The target was the putative prophage CPS-53 integrase from Pseudomonas, possibly a single domain of it.

Target sequence: MPIDPAPAFRRKLSDAFLRTVSEPGKYADGEVPGLYLQVQASLKPHKPASKYWRMKYRLHGKENVYAIGRYPDIGLKDARELARAARRDVANHTAPPKDETGQTSGSVTQ

Starting nanobody (VHH), numbered sequentially along the chain: QVQLVESGGGLVQVGGSLRLSCVVSGSEFYRLNNGWYRQAPGKRREMVADISIGGSLTYAGSVKGRFTISRDNAKKTSYLQMNNVKPEDTGVYYCRLPSIFSYWGQGTQVTVSS

Modelled complex:
């Protein structure tokens, strides 16, 4: 059976959804770009599904995945904080170097 | 820019205790996943202890029950409490902040003497 995104494709993840979701799949956060919860079925009897925070990103033209950690060890707020920090790292490594600017030639004269 | 500065290393007697500190600076994000690693001469750098942003702890088997990782978010500081140290604990200890890039400190030397 194919694994589908969470219902209402544009809906942000919620704590209630995270606690109850058991269907295997990748569930986009909807707030932080690239952040998603991966739900995997347990192969062991009587074990609940495993839930992992991951973030897709591109760097130097190549797609990558950052493995953030397990739910519920890392909750929704914390996963977003870590993902935002990672997004900043991506931006810092893909943006052109900022030129140093002290004063412009249009500075106020006395 | 994220910077990590380890301190608290030095000479310690077998069975003694030592507390390592790692101060994080240069980031808006002061609460992170954090780990301590160590490297003895001629050996690979190995994980010693890890604490997730949510507080989940992981230890290498060789230090479990003797070492404790903790942190103080207000001070942006990670701690490694080393108790009942053994000669095999000798090495350079590194603080790590994993992200899409790992940020490392320069390390602090711990030498266990008999």
């Amino acid at each position: 059976m194919p694994i589908d995104p969470a219902p209402a494709f544009r809906r942000k993840l919620s704590d209630a959804f995270l606690r109850t979701v058991s269907e295997p799949g990748k569930y986009a956060d909807g707030e932080v770009p690239g952040l998603y919860l991966q739900v995997q079925a347990s192969l062991k009897p009587h074990k609940p599904a495993s839930k992992y925070w991951r973030m897709k990103y591109r760097l130097h033209g190549k797609e990558n995945v950052y493995a953030i950690g397990r739910y519920p060890d890392i909750g929704l707020k914390d996963a977003r904080e870590l993902a935002r920090a990672a997004r900043r790292d991506v931006a810092n490594h893909t943006a052109p170097p900022k030129d140093e600017t002290g004063q412009t030639s249009g500075s106020v004269t006395q | 820019q994220v910077q990590l500065v380890e301190s608290g290393g030095g000479l310690v007697q077998v069975g003694g205790s030592l507390r390592l500190s790692c101060v994080v600076s240069g980031s808006e994000f002061y609460r992170l996943n954090n780990g301590w690693y160590r490297q003895a001469p001629g050996k690979r750098r190995e994980m010693v202890a890890d604490i997730s942003i949510g507080g989940s702890l992981t230890y290498a088997g060789s230090v479990k029950g003797r070492f404790t990782i903790s942190r103080d978010n207000a001070k942006k500081t990670s701690y490694l409490q080393m108790n009942n140290v053994k000669p095999e604990d000798t090495g350079v200890y590194y603080c790590r902040l994993p992200s899409i890039f790992s940020y490392w400190g320069q390390g602090t030397q711990v030498t266990v003497s008999s």

All structures and binding outcomes described here came from computation, and none was measured.

## Mutant 1

The nanobody mutation p.Gly54Ser ranked about level with the starting design, which remained the parent. In CDR2, Gly54 had only grazed target Asp73 and Asp78, and serine grazed Asp78 alone. The binder moved somewhat, but the added hydroxyl found no steady partner.

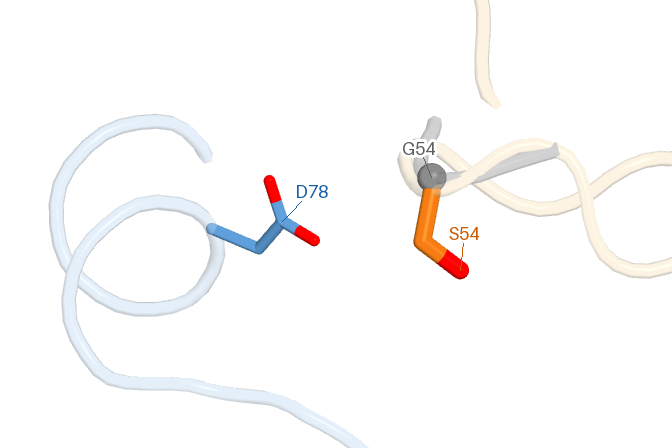
p.Gly54Ser near target Asp78, with the old binder overlaid on the new pose; old side chains are gray, new ones orange and target residues blue. The close-ups each come from a single predicted structure, whose polar contacts are dashed; the description keeps to bonds found in a majority of the models.

## Mutant 2

With p.Tyr30Ser, the design ranked higher and became the parent. Neither tyrosine nor serine at this CDR1 position kept a steady contact with the target, and binder Phe101 lost its packing against target Asp89. The contacts did not explain the gain.

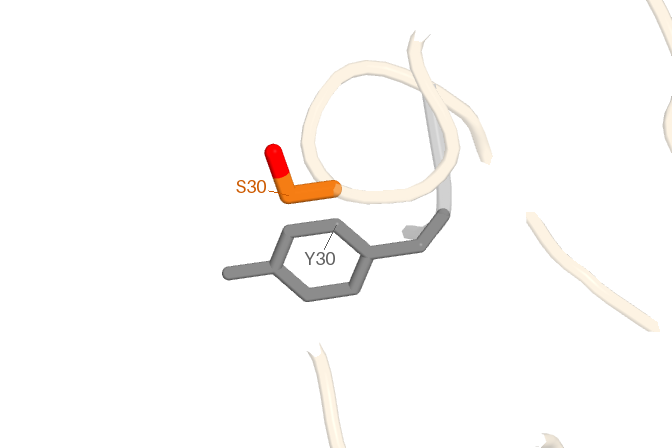
p.Tyr30Ser, with no target residue close enough to draw.

## Mutant 3

The combination p.Glu28Ser/p.Asn33Pro/p.Ser99Thr/p.Ile100Pro was predicted to diminish binding and was dropped. In CDR1, the salt bridge from Glu28 to target Arg88 gave way to a hydrogen bond, and Pro33 largely lost the contact Asn33 had made with target Leu82. In CDR3, Thr99 kept the hydrogen bond to target Asp89. Pro100 still met target Tyr57, Tyr66 and Ala86, but no longer Asp89 or Val90.

The repositioned binder gained contacts elsewhere, including a salt bridge from its Arg31 to target Asp78. These apparently did not compensate, although no single mutation could be blamed from this mutant.

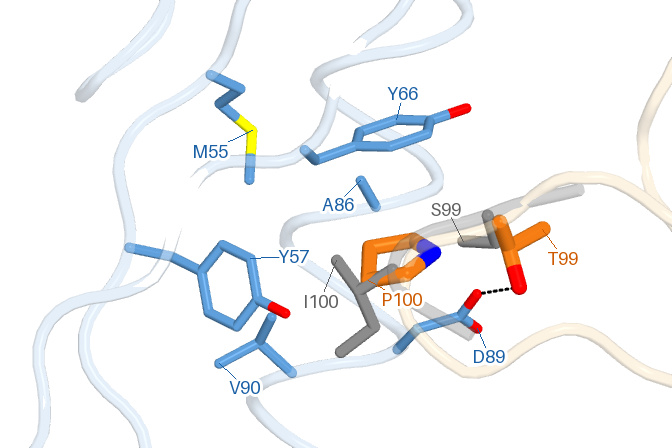
p.Ile100Pro and p.Ser99Thr with target Met55, Tyr57, Tyr66, Ala86, Asp89 and Val90.

## Mutant 4

On its own, p.Asn33Met ranked lower, and the parent was retained. Methionine lay against target Leu82 as asparagine had, while a shift of the binder brought its Phe101 against target Asp89 and Val90. A nonpolar side chain might seem well suited to a leucine neighbor, and the contacts left the decline unexplained.

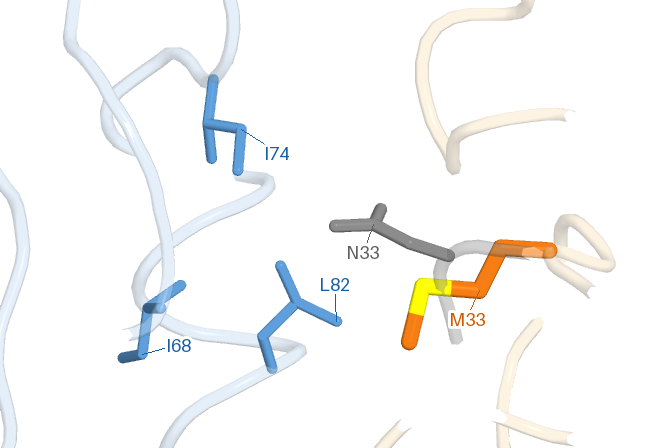
p.Asn33Met with target Ile68, Ile74 and Leu82.

## Mutant 5

Predicted binding diminished with p.Ser102Asp, which was not kept. Ser102 in CDR3 had only brushed the target's C-terminal tail, and aspartate made no steady contact. As the binder moved, its Asn33 gained a hydrogen bond to the backbone of target Ile68, but its Tyr103 lost both hydrogen bonding and packing with target Asp89. A new negative charge near the loop's acidic partner may have been unfavorable.

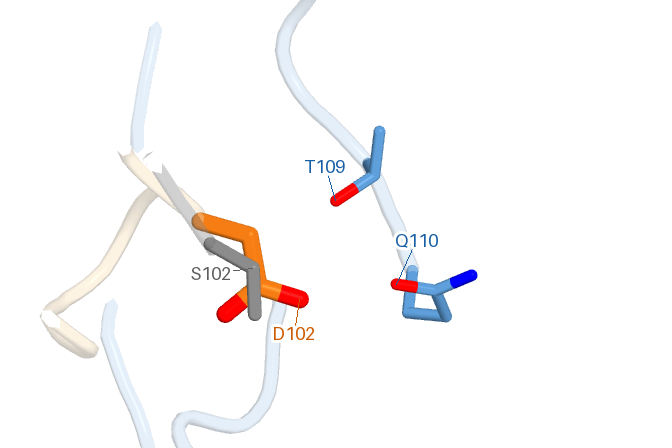
p.Ser102Asp with target Thr109 and Gln110.

## Mutant 6

The single mutation p.Ser99Thr ranked below the parent and was discarded. Ser99 had hydrogen-bonded to target Asp89, whereas the threonine mutant could not be placed on the target reliably. Threonine retains the hydroxyl, so branching next to the backbone may have been the difficulty, but the uncertain structure could not establish this.

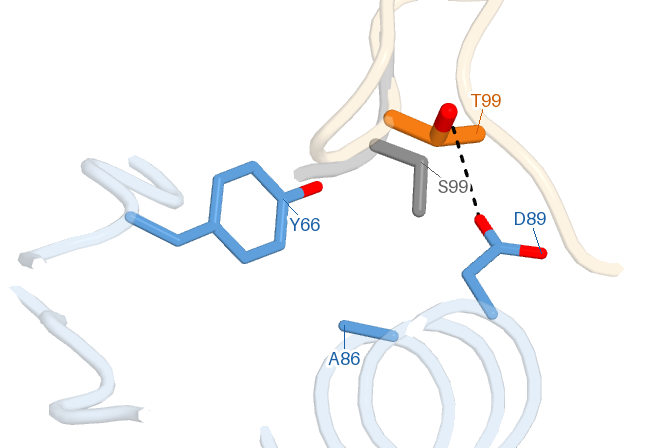
p.Ser99Thr with target Tyr66, Ala86 and Asp89.

## Mutant 7

Together, p.Arg31Lys/p.Leu32Ile/p.Asn33Arg/p.Ser99Lys ranked lower, leaving the parent unchanged. Binder Arg31 had formed a salt bridge with target Glu81 while lying near the like-charged target Arg88. Lys31 made no steady contact, nor did Ile32, where leucine had been marginal already. Lys99 gave up the hydrogen bond to target Asp89.

The binder adopted a different orientation. Its Arg33, in place of an asparagine against target Leu82, hydrogen-bonded to target Tyr66 and the Ile68 backbone and also contacted Pro97. These new interactions seemed a poor exchange for those on the target helix.

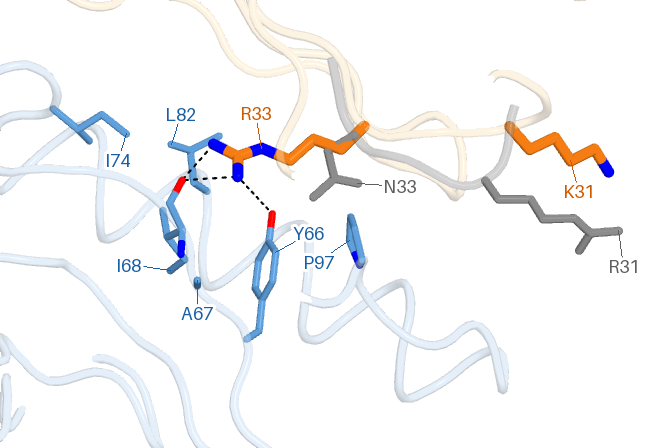
p.Asn33Arg and p.Arg31Lys with target Tyr66, Ala67, Ile68, Ile74, Leu82 and Pro97, the old binder overlaid on the new pose.

## Mutant 8

The set p.Glu28Gln/p.Pro98Val/p.Ser99Ala/p.Tyr103Val was predicted to diminish binding and was set aside. Neutral Gln28 stayed against target Arg88 without the salt bridge. Ala99 and Val103 lacked the hydroxyls that had bonded to target Asp89, and Val98, like proline, only skimmed target Tyr66. In the shifted complex, binder Phe29 gained packing on the target helix and binder Arg31 switched from target Glu81 to Asp78. The lost polar contacts plausibly mattered, but their effects were not separated.

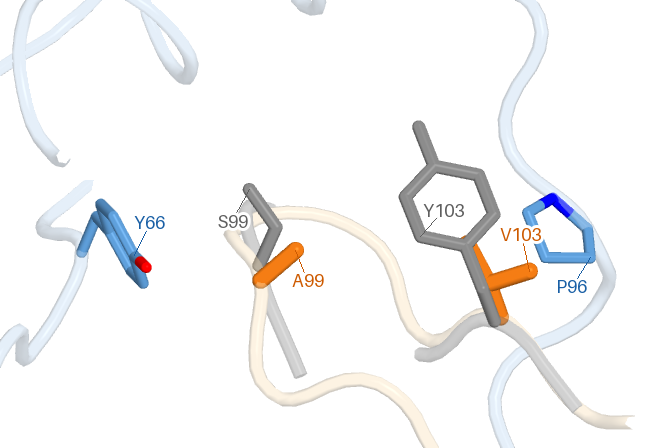
p.Tyr103Val and p.Ser99Ala with target Tyr66 and Pro96, the old binder overlaid on the new pose.

## Mutant 9

The combination p.Arg31Leu/p.Ser99Leu/p.Ile100Val/p.Ser102Thr was predicted to boost binding and became the parent. Leu31 replaced the salt bridge to target Glu81 with packing against that residue, and removed a positive charge near target Arg88. Leu99 exchanged serine's hydrogen bond for contact with target Ala85, Ala86 and Asp89, where the small alanines offered a nonpolar surface.

Val100 kept all of isoleucine's partners, while Thr102 had no steady contact. With the binder repositioned, the backbone at both Val100 and Phe101 hydrogen-bonded to target Asp89. Binder Leu32 and Ile53 also gained packing with target Leu82 and Ile74, respectively. A closer fit along the helix was a plausible explanation, but the credit belonged to the set as a whole.

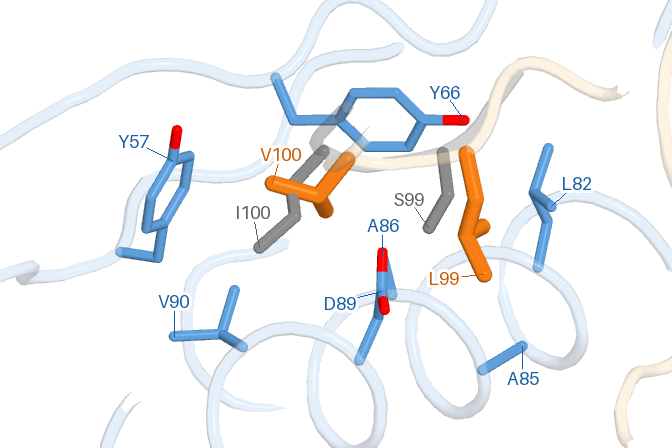
p.Ile100Val and p.Ser99Leu with target Tyr57, Tyr66, Leu82, Ala85, Ala86, Asp89 and Val90.

## Mutant 10

The design carrying p.Tyr103Gln ranked far lower and was not retained. Tyr103 had hydrogen-bonded to target Asp89 and rested against both Asp89 and His93. With glutamine, no dependable binding arrangement emerged. A flexible amide can donate hydrogen bonds, but probably could not replace a hydroxyl held in place by a large ring.

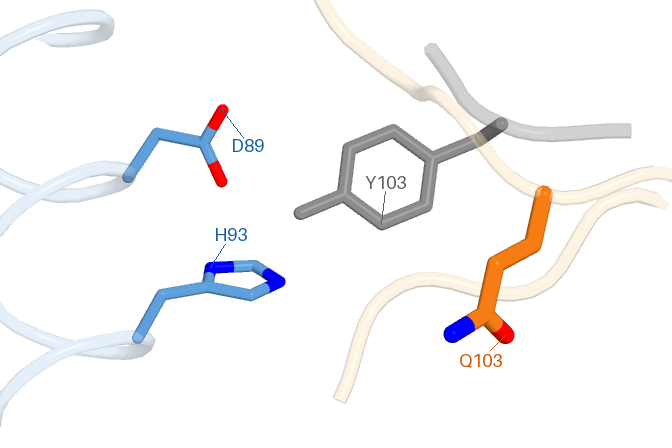
p.Tyr103Gln with target Asp89 and His93, the mutant overlaid on the parent's pose.

## Mutant 11

Predicted binding was essentially unchanged by p.Leu99His, and leucine was kept. Histidine retained contact with target Ala86 but left Ala85 and Asp89, instead packing against and hydrogen-bonding to target Tyr66. The binder shifted, gaining contacts from Leu31 to target Leu82 and from Phe101 to target Val90, but losing the CDR3 backbone bonds to Asp89. Gains and losses appeared to balance.

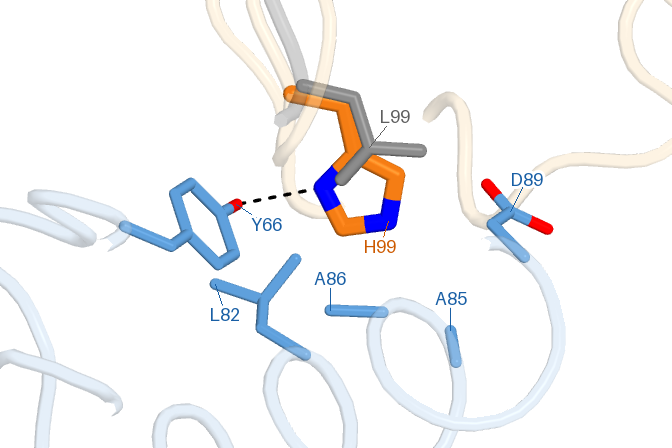
p.Leu99His with target Tyr66, Leu82, Ala85, Ala86 and Asp89.

## Mutant 12

A large drop in predicted binding followed p.Leu99Lys, so the parent stood. Leucine's packing against the target helix disappeared, and lysine only grazed target Tyr66 and Asp89, forming no salt bridge. A charged, flexible side chain was probably a poor match for the surface around target Ala85 and Ala86.

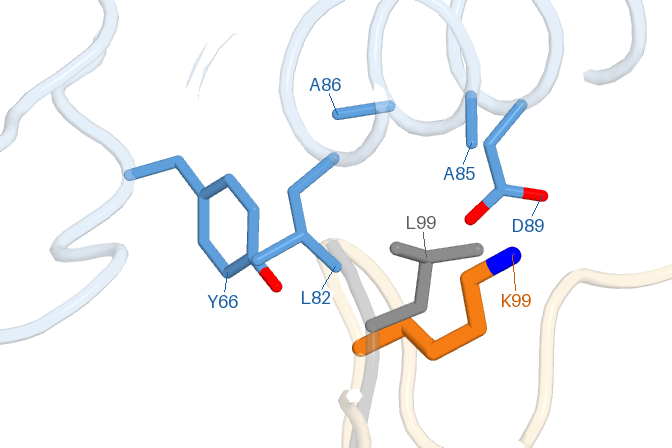
p.Leu99Lys with target Tyr66, Leu82, Ala85, Ala86 and Asp89.

## Mutant 13

The CDR2 mutation p.Ile53Thr ranked higher and was carried forward. Threonine, smaller and more polar, preserved isoleucine's contact with Ile74 in a target loop. The binder settled differently, bringing its Leu31 against target Leu82 while its Phe101 lost packing with target Asp89. The reduced bulk may have permitted a better fit of CDR1.

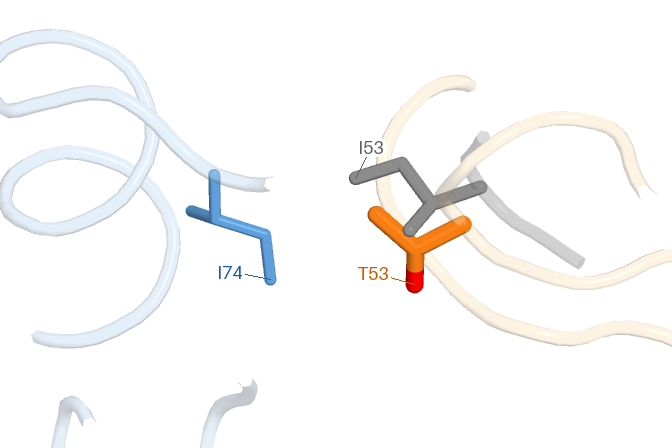
p.Ile53Thr with target Ile74, the old binder overlaid on the new pose.

## Mutant 14

Introducing p.Val100Tyr was predicted to diminish binding sharply, and valine was retained. Val100 had nestled among target Tyr57, Tyr66, Ala86, Asp89 and Val90, with its backbone bonded to Asp89. The tyrosine mutant had no trustworthy placement. A site that had accommodated isoleucine and valine was probably too tight for the aromatic ring.

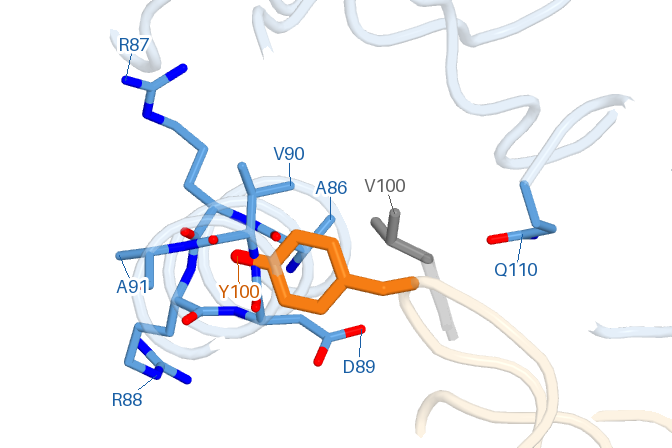
p.Val100Tyr with target Ala86 through Ala91 and Gln110, the mutant overlaid on the parent's pose.

## Mutant 15

The mutation p.Pro98Lys was predicted to boost binding, giving a new parent. Both residues made only glancing contact with target Tyr66. Packing against target Asp89 was gained by binder Phe101 and lost by Val100. Removing proline may have relaxed the CDR3 backbone, but no direct lysine contact accounted for the gain.

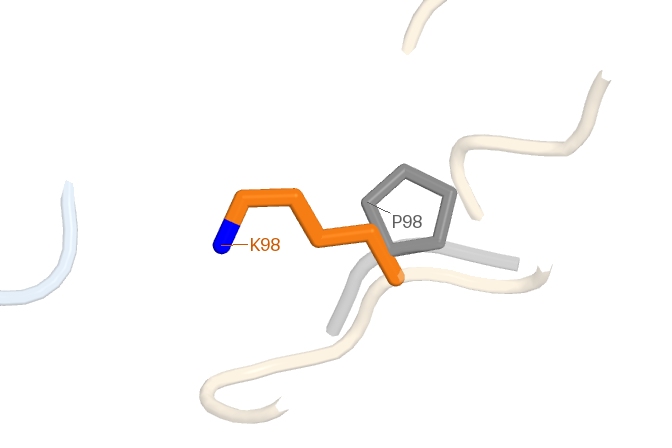
p.Pro98Lys, with no target residue close enough to draw.

## Mutant 16

With p.Tyr103His, the design ranked lower and was dropped. Histidine kept the hydrogen bond to target Asp89 but lacked tyrosine's packing against Asp89 and His93. As the binder moved, its Leu32 reached target Leu82 and its Glu28 lost the salt bridge to target Arg88. Hydrogen bonding alone thus seemed insufficient at position 103.

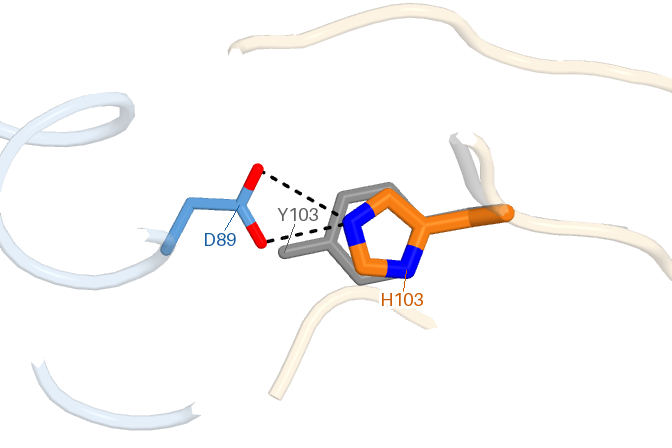
p.Tyr103His with target Asp89, the old binder overlaid on the new pose.

## Mutant 17

The substitution p.Leu31Val ranked far below the parent and was discarded. Leu31 had spanned target Asp78, Glu81 and Leu82, whereas valine reached only Leu82 in a shifted complex. Both are nonpolar, so leucine's length and shape probably made the difference.

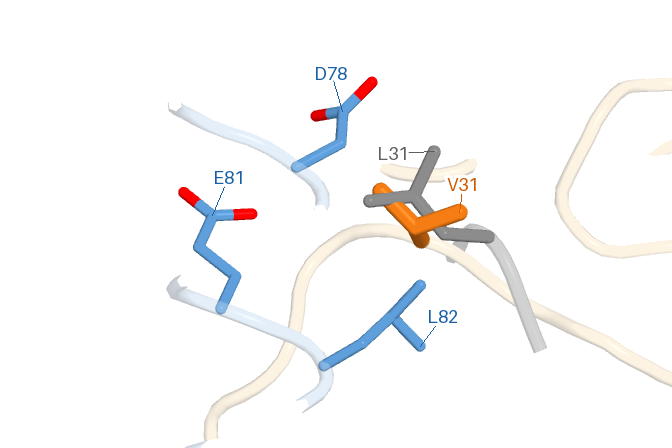
p.Leu31Val with target Asp78, Glu81 and Leu82.

## Mutant 18

Predicted binding diminished greatly with p.Glu28Gly/p.Leu32Phe/p.Phe101Met/p.Tyr103Ser, which was not kept. Gly28 forfeited the salt bridge to target Arg88 and the contact with Ala85. Phe32 met target Asp89, whereas leucine had only skimmed Leu82. Met101 preserved most of phenylalanine's contacts but lost target Val90. Ser103 hydrogen-bonded to target His93 but gave up tyrosine's packing and its bond to Asp89. Binder Leu31 also slipped off target Asp78. Several anchors changed at once, so the loss could not be assigned to one.

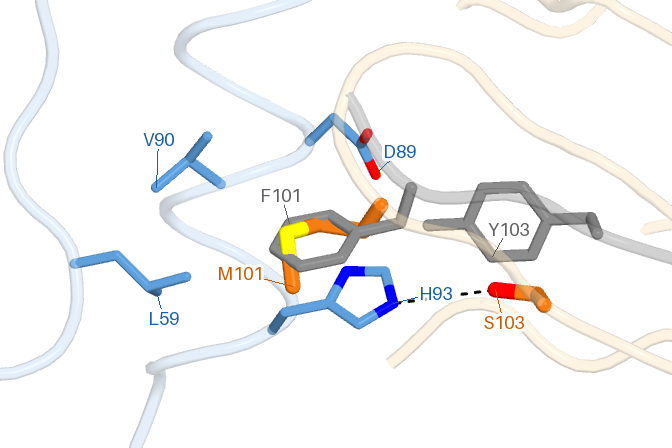
p.Phe101Met and p.Tyr103Ser with target Leu59, Asp89, Val90 and His93.

## Final design

Mutant 15 was the best overall and ranked far higher than the starting design, with a confidently predicted interface. It carried p.Tyr30Ser/p.Arg31Leu/p.Ile53Thr/p.Pro98Lys/p.Ser99Leu/p.Ile100Val/p.Ser102Thr.

Final sequence: QVQLVESGGGLVQVGGSLRLSCVVSGSEFSLLNNGWYRQAPGKRREMVADISTGGSLTYAGSVKGRFTISRDNAKKTSYLQMNNVKPEDTGVYYCRLKLVFTYWGQGTQVTVSS

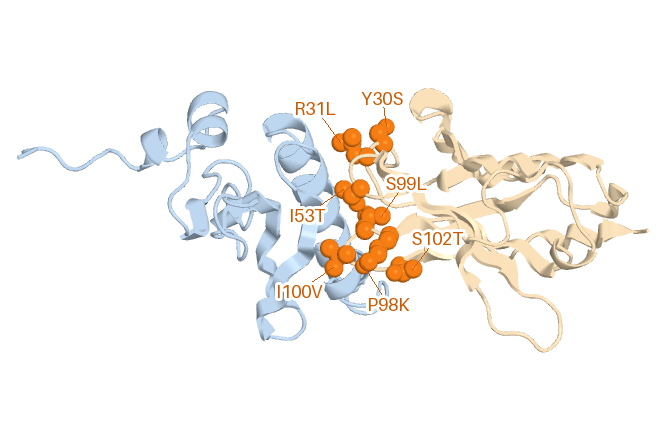
The final complex, with the target pale blue, the binder pale orange and side chains that differ from the start shown as orange spheres.

## What the predictions favored

The predictions favored a binder lying along the target's helical face from Asp78 to His93, with CDR3 gathered around target Asp89. Binder position 100 suited a compact aliphatic residue between that face and target strand residues Tyr57 and Tyr66. Phe101 covered target Leu59, Val90 and His93, and the backbone at both positions bonded to Asp89. Position 103 favored tyrosine, which combined a hydrogen bond to Asp89 with ring packing. Leucine and histidine served about equally at 99.

Outside CDR3, the predictions favored leucine at binder position 31, across target Asp78, Glu81 and Leu82, and threonine at 53, beside target Ile74. The acidic Glu28 paired with target Arg88, although it was never mutated alone. Ser30 and Lys98 were favored without any clear contact of their own.

The predictions disfavored a bulky ring at binder position 100, glutamine or histidine at 103, the shorter valine at 31, methionine at 33 and threonine at 99. They also disfavored lysine at 99 and aspartate at 102, the CDR3 charges tested singly near target Asp89 at those positions.